# Recognition of a DUF559 domain by a nanobody

A binder at this site must satisfy two kinds of chemistry at once. The target, a DUF559 domain-containing protein from Betaproteobacteria, offers nonpolar side chains and backbone hydrogen-bonding groups along its strands, while an adjacent helix mixes nonpolar, acidic and basic residues. Covering the nonpolar surface means accommodating the polar groups around it.

Target: MQRISPQSRNFSRQLRSKMTDAESHLWRRLRGRQIDGLKFRRQHPVGKFILDFACIEVKLAIEVHGGQHGELLTSDRTRTEWLEQQGWKILRFWNNEVLQNTGDVVEQIHRTITVSLNLNTPSP

Starting nanobody: QVQLVESGGGLVQAGGSLKVSCAASGRTSSILIVAWFRQAPGKEREFVSGILWSGLTKYADSVKGRFTISRDNTKNTVSLQMDSLKPEDTAVYYCAAFTLEPGGGGRYKPKQYWGQGTQVTVSS

Predicted complex (target, then binder):
């Protein structure tokens, strides 16, 4: 007896491989090490959660959602807290922000990375 | 909004050890970096050590090998263990948090928060 049916396995694979239009727009800007040579991955699993985009090298996750700004649910906070305990930083963007202001979203992602690297303290 | 409270400063003899702590409260999920700076009388404030959301640590050359920064995510506390202290380590030690916070219009905004400082005095 199979633990997972062929149809269930195929459906899971299809869900994992598909992206919304907004996700596709953002992926074109994240792929290929375009941001400071860092590798982003799509649909990256961490524990029981799947991150829309993830940069493992600095533990940065990017999430794209269809909700309105300010409509964060308690389940989103619990997920965020757990991921942060695992060392992840989560940035969230709405679909319309990604589609209409892709360059600004990419700049914010880039700035998050560079701000964390800007603590340069030369030796006396 | 993030509030930072330093503690653990005091007077110690040269060669001794001291641990300073920084308790963060408020919107701590927005923090990218918690760092320690210090300012001796008549000198400019200088970077000592920092810890990124990923757990990566950075140290000024003058304190490498003597100071250790650590974070306790369950208590939202960042500590600096200072060993082999020298009179030139005498300063007010400040905790700082560098954040990236949701702003109006769907943009993240970088902000800085500072504690009130804790005095560390190293007698010869």
């Amino acid at each position: 007896m199979q633990r997972i049916s062929p149809q269930s396995r195929n459906f899971s694979r299809q869900l994992r491989s598909k992206m919304t239009d907004a996700e596709s727009h953002l992926w074109r800007r994240l792929r290929g090490r375009q941001i400071d040579g860092l590798k982003f991955r799509r649909q990256h699993p961490v524990g029981k959660f799947i991150l829309d985009f993830a940069c493992i090298e600095v533990k940065l996750a990017i999430e794209v959602h269809g909700g309105q700004h300010g409509e964060l649910l308690t389940s989103d906070r619990t997920r965020t807290e757990w991921l942060e305990q695992q060392g992840w930083k989560i940035l969230r963007f709405w679909n319309n922000e990604v589609l209409q202001n892709t360059g600004d979203v990419v700049e914010q992602i880039h700035r998050t990375i560079t701000v964390s690297l800007n603590l340069n303290t030369p030796s006396p | 909004q993030v509030q930072l409270v330093e503690s653990g400063g005091g007077l110690v003899q040269a060669g001794g050890s001291l641990k300073v702590s920084c308790a963060a409260s408020g919107r701590t999920s927005s923090i990218l970096i918690v760092a320690w700076f210090r300012q001796a009388p008549g000198k400019e404030r200088e970077f000592v050590s920092g810890i990124l959301w990923s757990g990566l640590t950075k140290y000024a050359d003058s304190v490498k090998g003597r100071f250790t920064i650590s974070r306790d995510n369950t208590k939202n506390t960042v500590s600096l263990q200072m060993d082999s202290l020298k009179p030139e380590d005498t300063a007010v030690y400040y905790c700082a948090a560098f954040t990236l916070e949701p702003g109006g219009g769907g943009r993240y905004k970088p902000k800085q928060y500072w504690g009130q400082g804790t005095q560390v005095t190293v007698s010869s």

All structures and binding outcomes described here are computed; none comes from experiment. Residues are numbered sequentially along each chain, not by an antibody convention.

At the start, the binder's CDR1 lies against target Lys89, Thr112, Ser116 and Leu119. Trp53 in CDR2 hydrogen-bonds to the backbone of target Val58 and Lys59, while CDR3 meets target Leu91, Phe93 and Asp104. Substitutions are always in the binder, and each variant is compared with the baseline, the best design up to that point.

1. Our model suggests that Tyr108→Lys with Pro110→Thr, both in CDR3, severely hinders recognition. Tyr108 rests against target Leu91 and Phe93 and forms hydrogen bonds with Arg92 and Gln108, whereas Pro110 only grazes target Arg111. The variant has no reliable bound structure. Replacing a well-fitted ring with a flexible cation is the likelier cause, although the two substitutions are not separated.

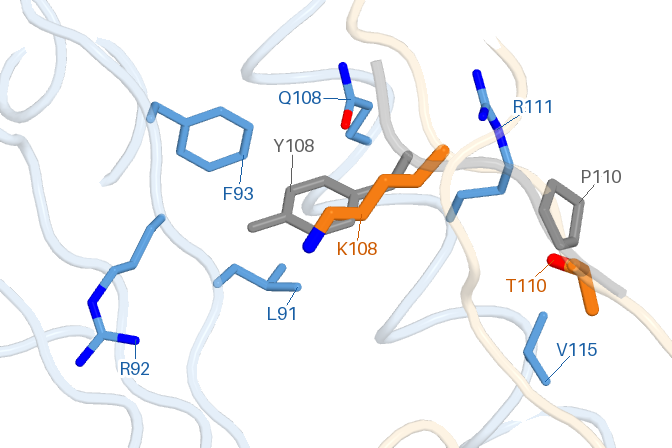
Tyr108→Lys and Pro110→Thr near target Leu91, Phe93 and Arg111, with old side chains gray, new ones orange and target residues blue. Dashes in these pictures mark polar contacts in a single prediction; the text goes by what most predictions agree on, which may be fewer bonds.

2. Relative to the baseline, Pro110→Ile seems to favor complex formation strongly. Where proline only skims target Arg111, isoleucine sits against target Val115. Its branched hydrocarbon side chain extends farther than the proline ring, and burying nonpolar surface on the helix plausibly accounts for the gain. This variant becomes the baseline.

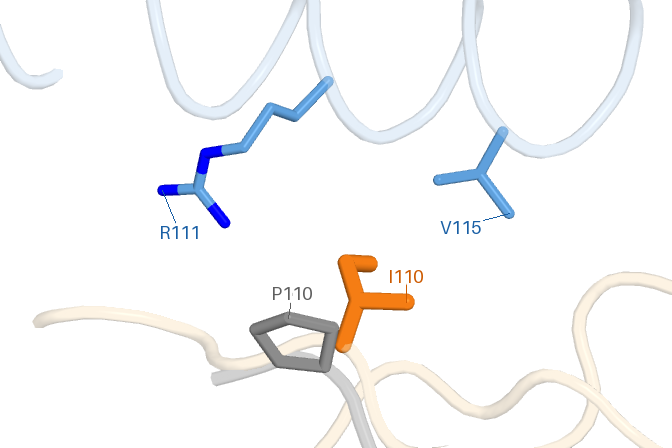
Pro110→Ile beside target Arg111 and Val115.

3. In terms of predicted binding, Leu100→Val with Gly104→Pro is an improvement. The shorter valine retains leucine's contact with target Leu91, and neither glycine nor proline engages the target steadily. Elsewhere, binder Trp53 gains side-chain contact with target Lys59 and a hydrogen bond to the backbone of Gly87. Proline may stiffen CDR3, or valine may allow a closer fit, but the credit cannot be divided. Both are carried forward.

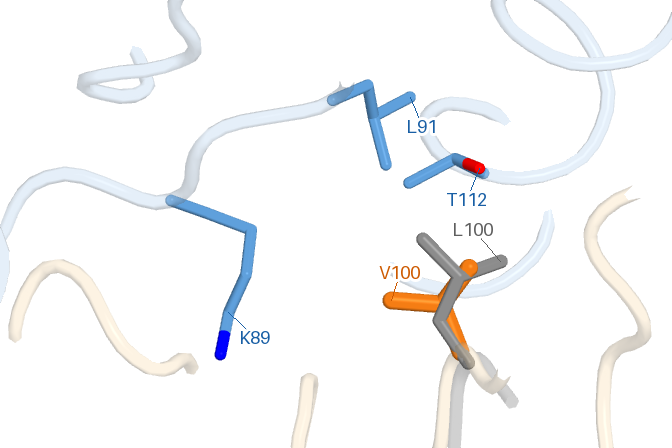
Leu100→Val near target Lys89, Leu91 and Thr112.

4. Carrying Leu56→Arg in CDR2, the modelled complex appears far less stable than the baseline. Leucine makes only glancing contact with target Glu57 and Val58, and with arginine no dependable binding arrangement emerges. A nearby glutamate might seem a natural partner for arginine, but proximity does not guarantee a salt bridge. The light original contacts do not explain so large a loss.

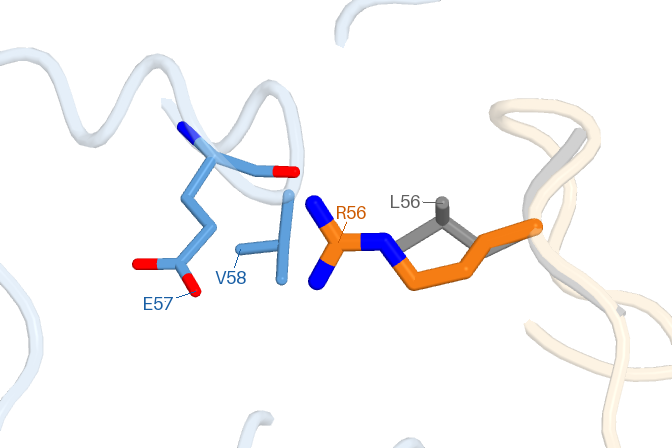
Leu56→Arg near target Glu57 and Val58, with the variant laid onto the earlier design's pose.

5. Introduced into the baseline, Ile33→Ala with Leu56→Val produces a predicted loss in binding. Ile33 in CDR1 lies against target Leu119, which alanine scarcely reaches, and Val56 gives up leucine's faint contacts. Binder Leu32 picks up target Val115, but Trp53 loses its hold on the Lys59 and Trp88 side of the site, along with its hydrogen bond to target Gly87. Trimming two nonpolar side chains probably leaves a looser fit.

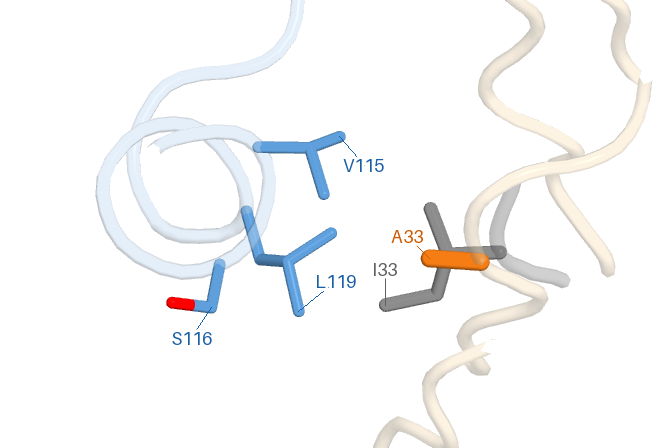
Ile33→Ala near target Val115, Ser116 and Leu119.

6. With Glu101→Asp in CDR3, the design is predicted to be on par with the baseline. Neither acid contacts the target consistently, and the only change is that binder Phe47 parts from target Asn120. Shortening a side chain away from the interface while preserving its charge appears to matter little. Glu101 stays.

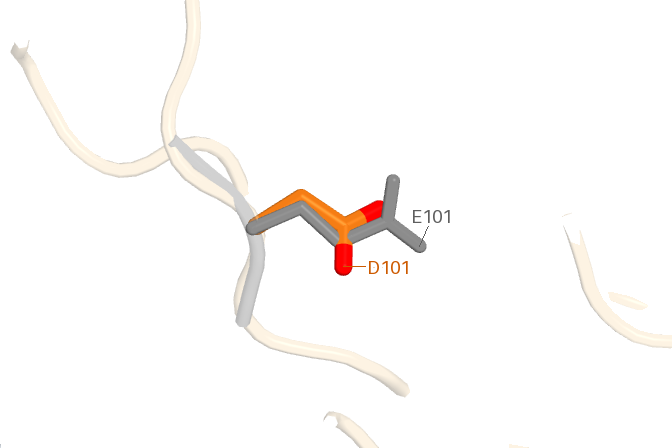
Glu101→Asp, with no target residue close enough to be drawn.

7. Our model suggests that Leu52→Thr with Lys58→Ser, both in CDR2, greatly hinders recognition. Threonine keeps leucine's contact with target Ser116 and adds Leu119. Binder Lys58 lies along target Leu117 and hydrogen-bonds to its backbone; serine does neither and meets Leu119 instead. Binder Ile33 gains target Val115, but Phe98 loses target Leu119 and Trp53 loses target Trp88. The new contacts seem poor compensation, perhaps because serine is too short to replace lysine's hydrogen bond.

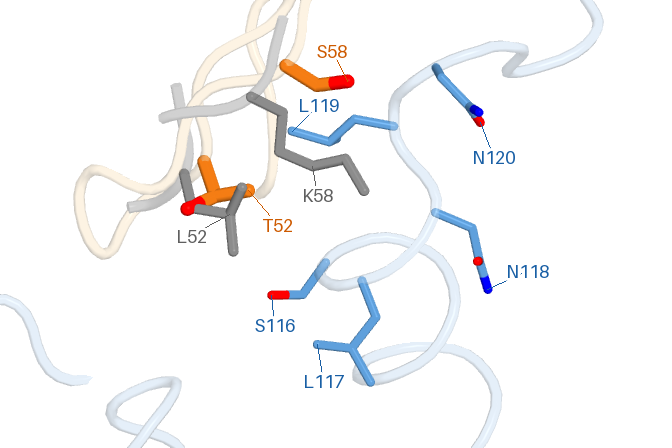
Lys58→Ser and Leu52→Thr beside the target segment from Ser116 to Asn120.

8. Relative to the baseline, Phe98→Ile with Arg107→Asn, both in CDR3, seems to disfavor complex formation strongly. The phenylalanine ring spans target Val115 and Leu119, while isoleucine reaches only Val115. Binder Arg107 forms a salt bridge with target Asp104, whereas neutral asparagine merely brushes target Glu97 and Gln108. Binder Lys58 also trades its packing against target Leu117 for Leu119, and Ile33 gains target Val115. Lost nonpolar coverage and the lost ion pair could each contribute.

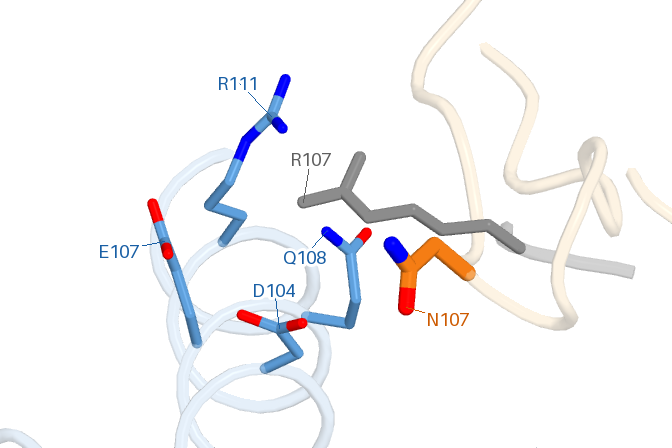
Arg107→Asn among target Asp104, Glu107, Gln108 and Arg111.

9. In terms of predicted binding, Arg107→Lys is neither a gain nor a loss. Lysine preserves the salt bridge with target Asp104, adds contact with target Gln108 and avoids arginine's close approach to the like charge of target Arg111. This suggests that a positive charge within reach of the aspartate matters more than the group bearing it. The baseline keeps arginine.

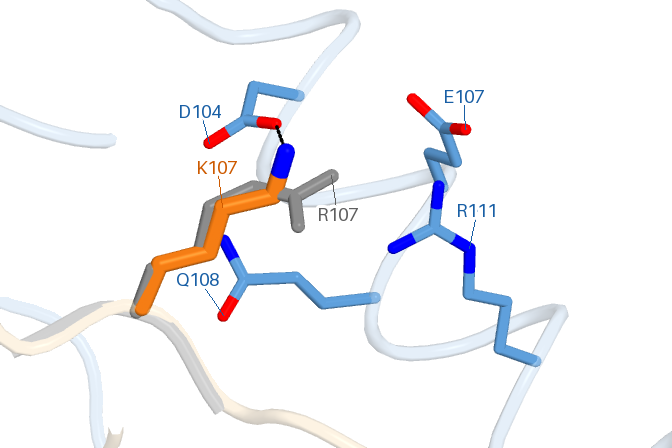
Arg107→Lys among target Asp104, Glu107, Gln108 and Arg111.

10. Carrying Leu52→Lys and Arg107→Glu, the modelled complex appears much less stable. Lys52 retains contact with target Ser116, hydrogen-bonds to its backbone and reaches Leu119. The binder's new glutamate, however, forfeits the salt bridge and lies near the target's own Glu107, where repulsion is expected. Binder Leu32, Ile33 and Trp53 gain contacts on the helix, but Ile31 loses its backbone hydrogen bond to target Lys89, and Trp53 its packing against target Lys59 and Leu60. Charge reversal is a plausible cause, though Lys52 may share responsibility.

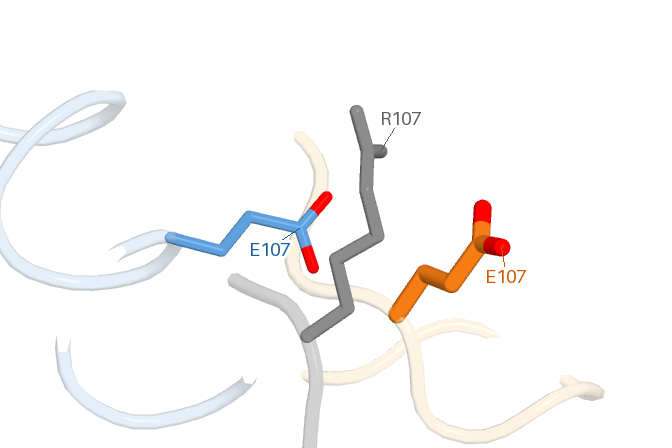
Arg107→Glu near target Glu107, with the old binder laid onto the new pose.

11. Introduced into the baseline, Arg107→Trp with Ile110→Glu produces a large predicted loss in binding. No well-defined complex results, so only the old contacts can guide interpretation. Tryptophan cannot supply arginine's ion pair with target Asp104. Glutamate puts a carboxylate where isoleucine covers target Arg111 and Val115; it might pair with the former but is poorly suited to the latter.

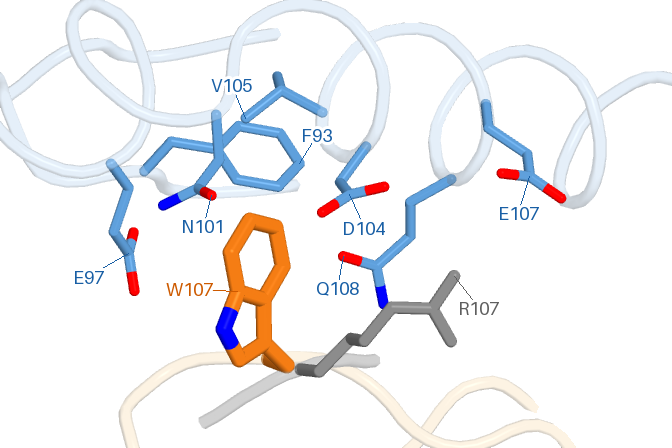
Arg107→Trp near target Glu97, Asp104, Glu107 and Gln108.

12. With Trp53→Tyr and Tyr108→Thr, the design is predicted to be a far poorer binder, with no trustworthy bound geometry. In the baseline, Trp53 contacts target Val58, Lys59, Leu60, Trp88, Lys89 and Ser116 and hydrogen-bonds to the backbone around them. Tyrosine has a smaller ring and places its donor differently. Threonine at 108 lacks the ring that covers target Leu91 and Phe93. Either change might dislodge the binder.

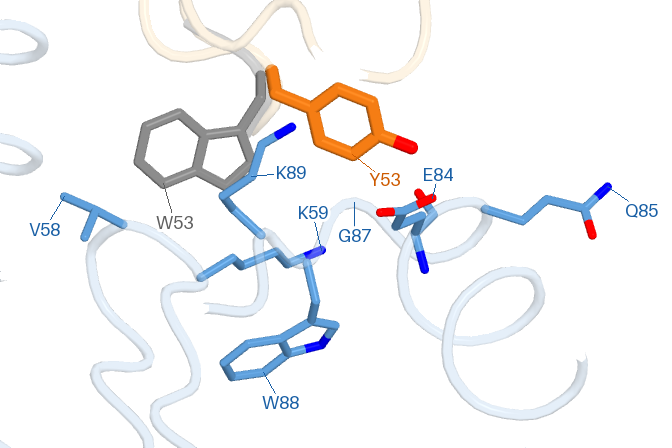
Trp53→Tyr near target Val58, Lys59, Trp88 and Lys89, with the variant laid onto the earlier design's pose.

13. Our model suggests that Leu32→Ser with Lys58→Glu sharply hinders recognition. Leu32 rests against target Lys89 and Thr112, and binder Lys58 bonds to the backbone of target Leu117. The variant cannot be placed on the target with any certainty. Serine offers little nonpolar surface, and a carboxylate cannot donate a hydrogen bond to a backbone carbonyl, so both substitutions may be costly.

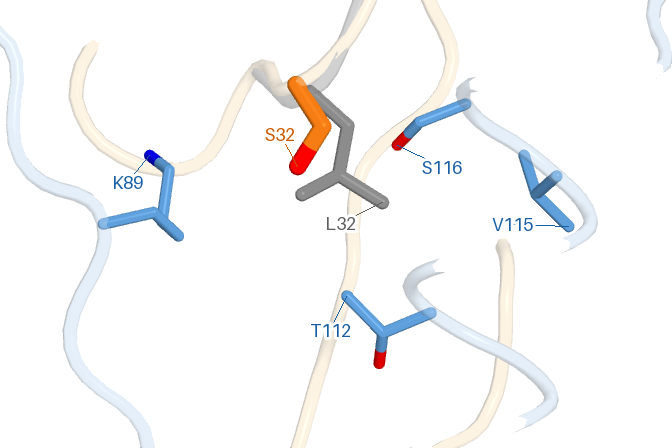
Leu32→Ser near target Lys89 and Thr112, with the variant laid onto the earlier design's pose.

14. Relative to the baseline, Leu52→Ser with Arg107→Asp seems to disfavor complex formation markedly. Serine barely reaches target Ser116 and Leu119, and aspartate exchanges the salt bridge for a faint contact with target Glu107. The binder shifts position: Ile33, Trp53 and Lys58 find new partners, but Phe47 leaves target Leu119 and Asn120, and Trp53 loses its bond to target Gly87. Reduced bulk at 52 and an acid facing acidic surface probably both work against the original fit.

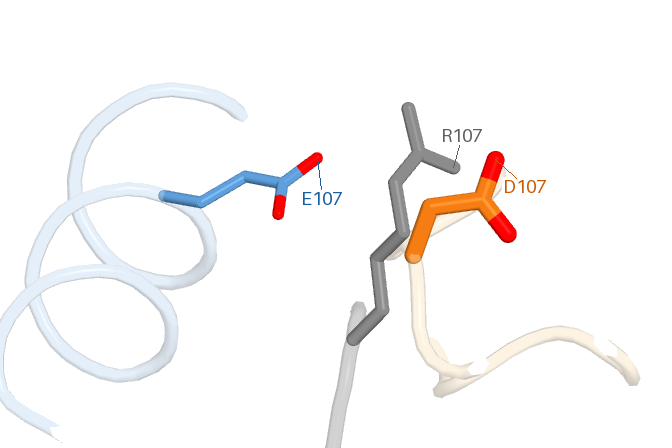
Arg107→Asp near target Glu107, with the old binder laid onto the new pose.

15. In terms of predicted binding, Val34→Thr with Leu52→Ile is a step forward. Neither residue at 34, in CDR1, has a lasting target contact. Ile52 keeps leucine's contact with target Ser116 and adds target Val58, although binder Trp53 loses its hydrogen bond to target Gly87. The isomer's shape may suit this surface better, but an indirect effect of Thr34 cannot be excluded. Both enter the baseline.

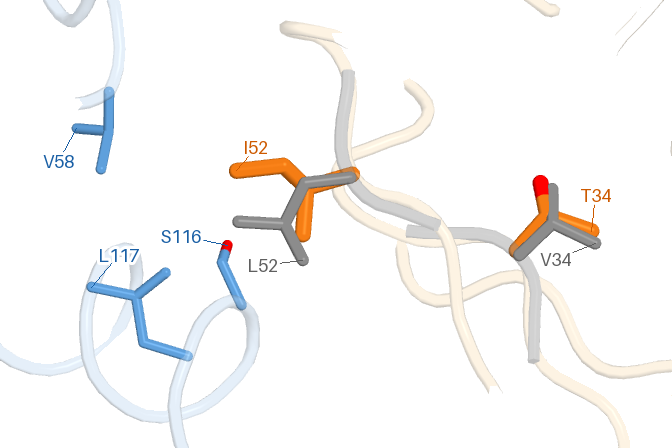
Leu52→Ile and Val34→Thr near target Val58, Ser116 and Leu117.

16. Carrying Ser30→Glu in CDR1, the modelled complex appears as stable as the baseline. Both residues only graze target Lys89, and no salt bridge forms. An opposite charge this loosely engaged seems to add nothing, and Ser30 is retained.

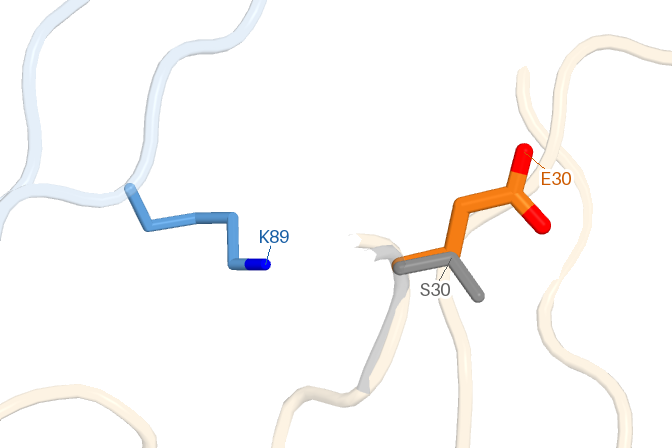
Ser30→Glu beside target Lys89.

The best design overall is variant 15, which carries Val34→Thr, Leu52→Ile, Leu100→Val, Gly104→Pro and Pro110→Ile. It is predicted to bind far better than the starting nanobody, with a confidently modelled interface.

Final nanobody: QVQLVESGGGLVQAGGSLKVSCAASGRTSSILITAWFRQAPGKEREFVSGIIWSGLTKYADSVKGRFTISRDNTKNTVSLQMDSLKPEDTAVYYCAAFTVEPGPGGRYKIKQYWGQGTQVTVSS

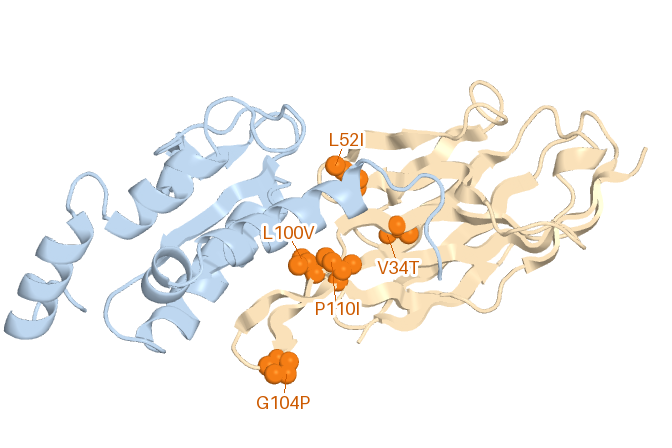
The final complex, with the target pale blue, the binder pale orange and side chains that differ from the start shown as orange spheres.

The predictions favor broad nonpolar coverage of this target, secured by backbone hydrogen bonds and a well-placed cation. The clearest preference is for isoleucine at binder position 110, against target Val115. Binder Ile33, Phe37, Phe47 and Phe98 surround target Leu119, while Leu32 covers target Lys89 and Thr112. Position 52 appears to suit a sizeable aliphatic residue between target Val58 and Ser116, and valine suffices at 100, against target Leu91.

The favored designs also keep binder Trp53 and Tyr108, whose rings combine packing with hydrogen bonding, and Lys58, a long donor reaching the backbone of target Leu117. At binder position 107, either arginine or lysine serves to pair with target Asp104.

The predictions argue against arginine at binder position 56. More tentatively, because these changes occur only in pairs, they disfavor neutral or acidic residues at 107, polar ones at 52 or 110, replacement of Lys58, and shrinking Leu32, Ile33, Trp53, Phe98 or Tyr108. Changes at the peripheral positions 30 and 101 make little predicted difference.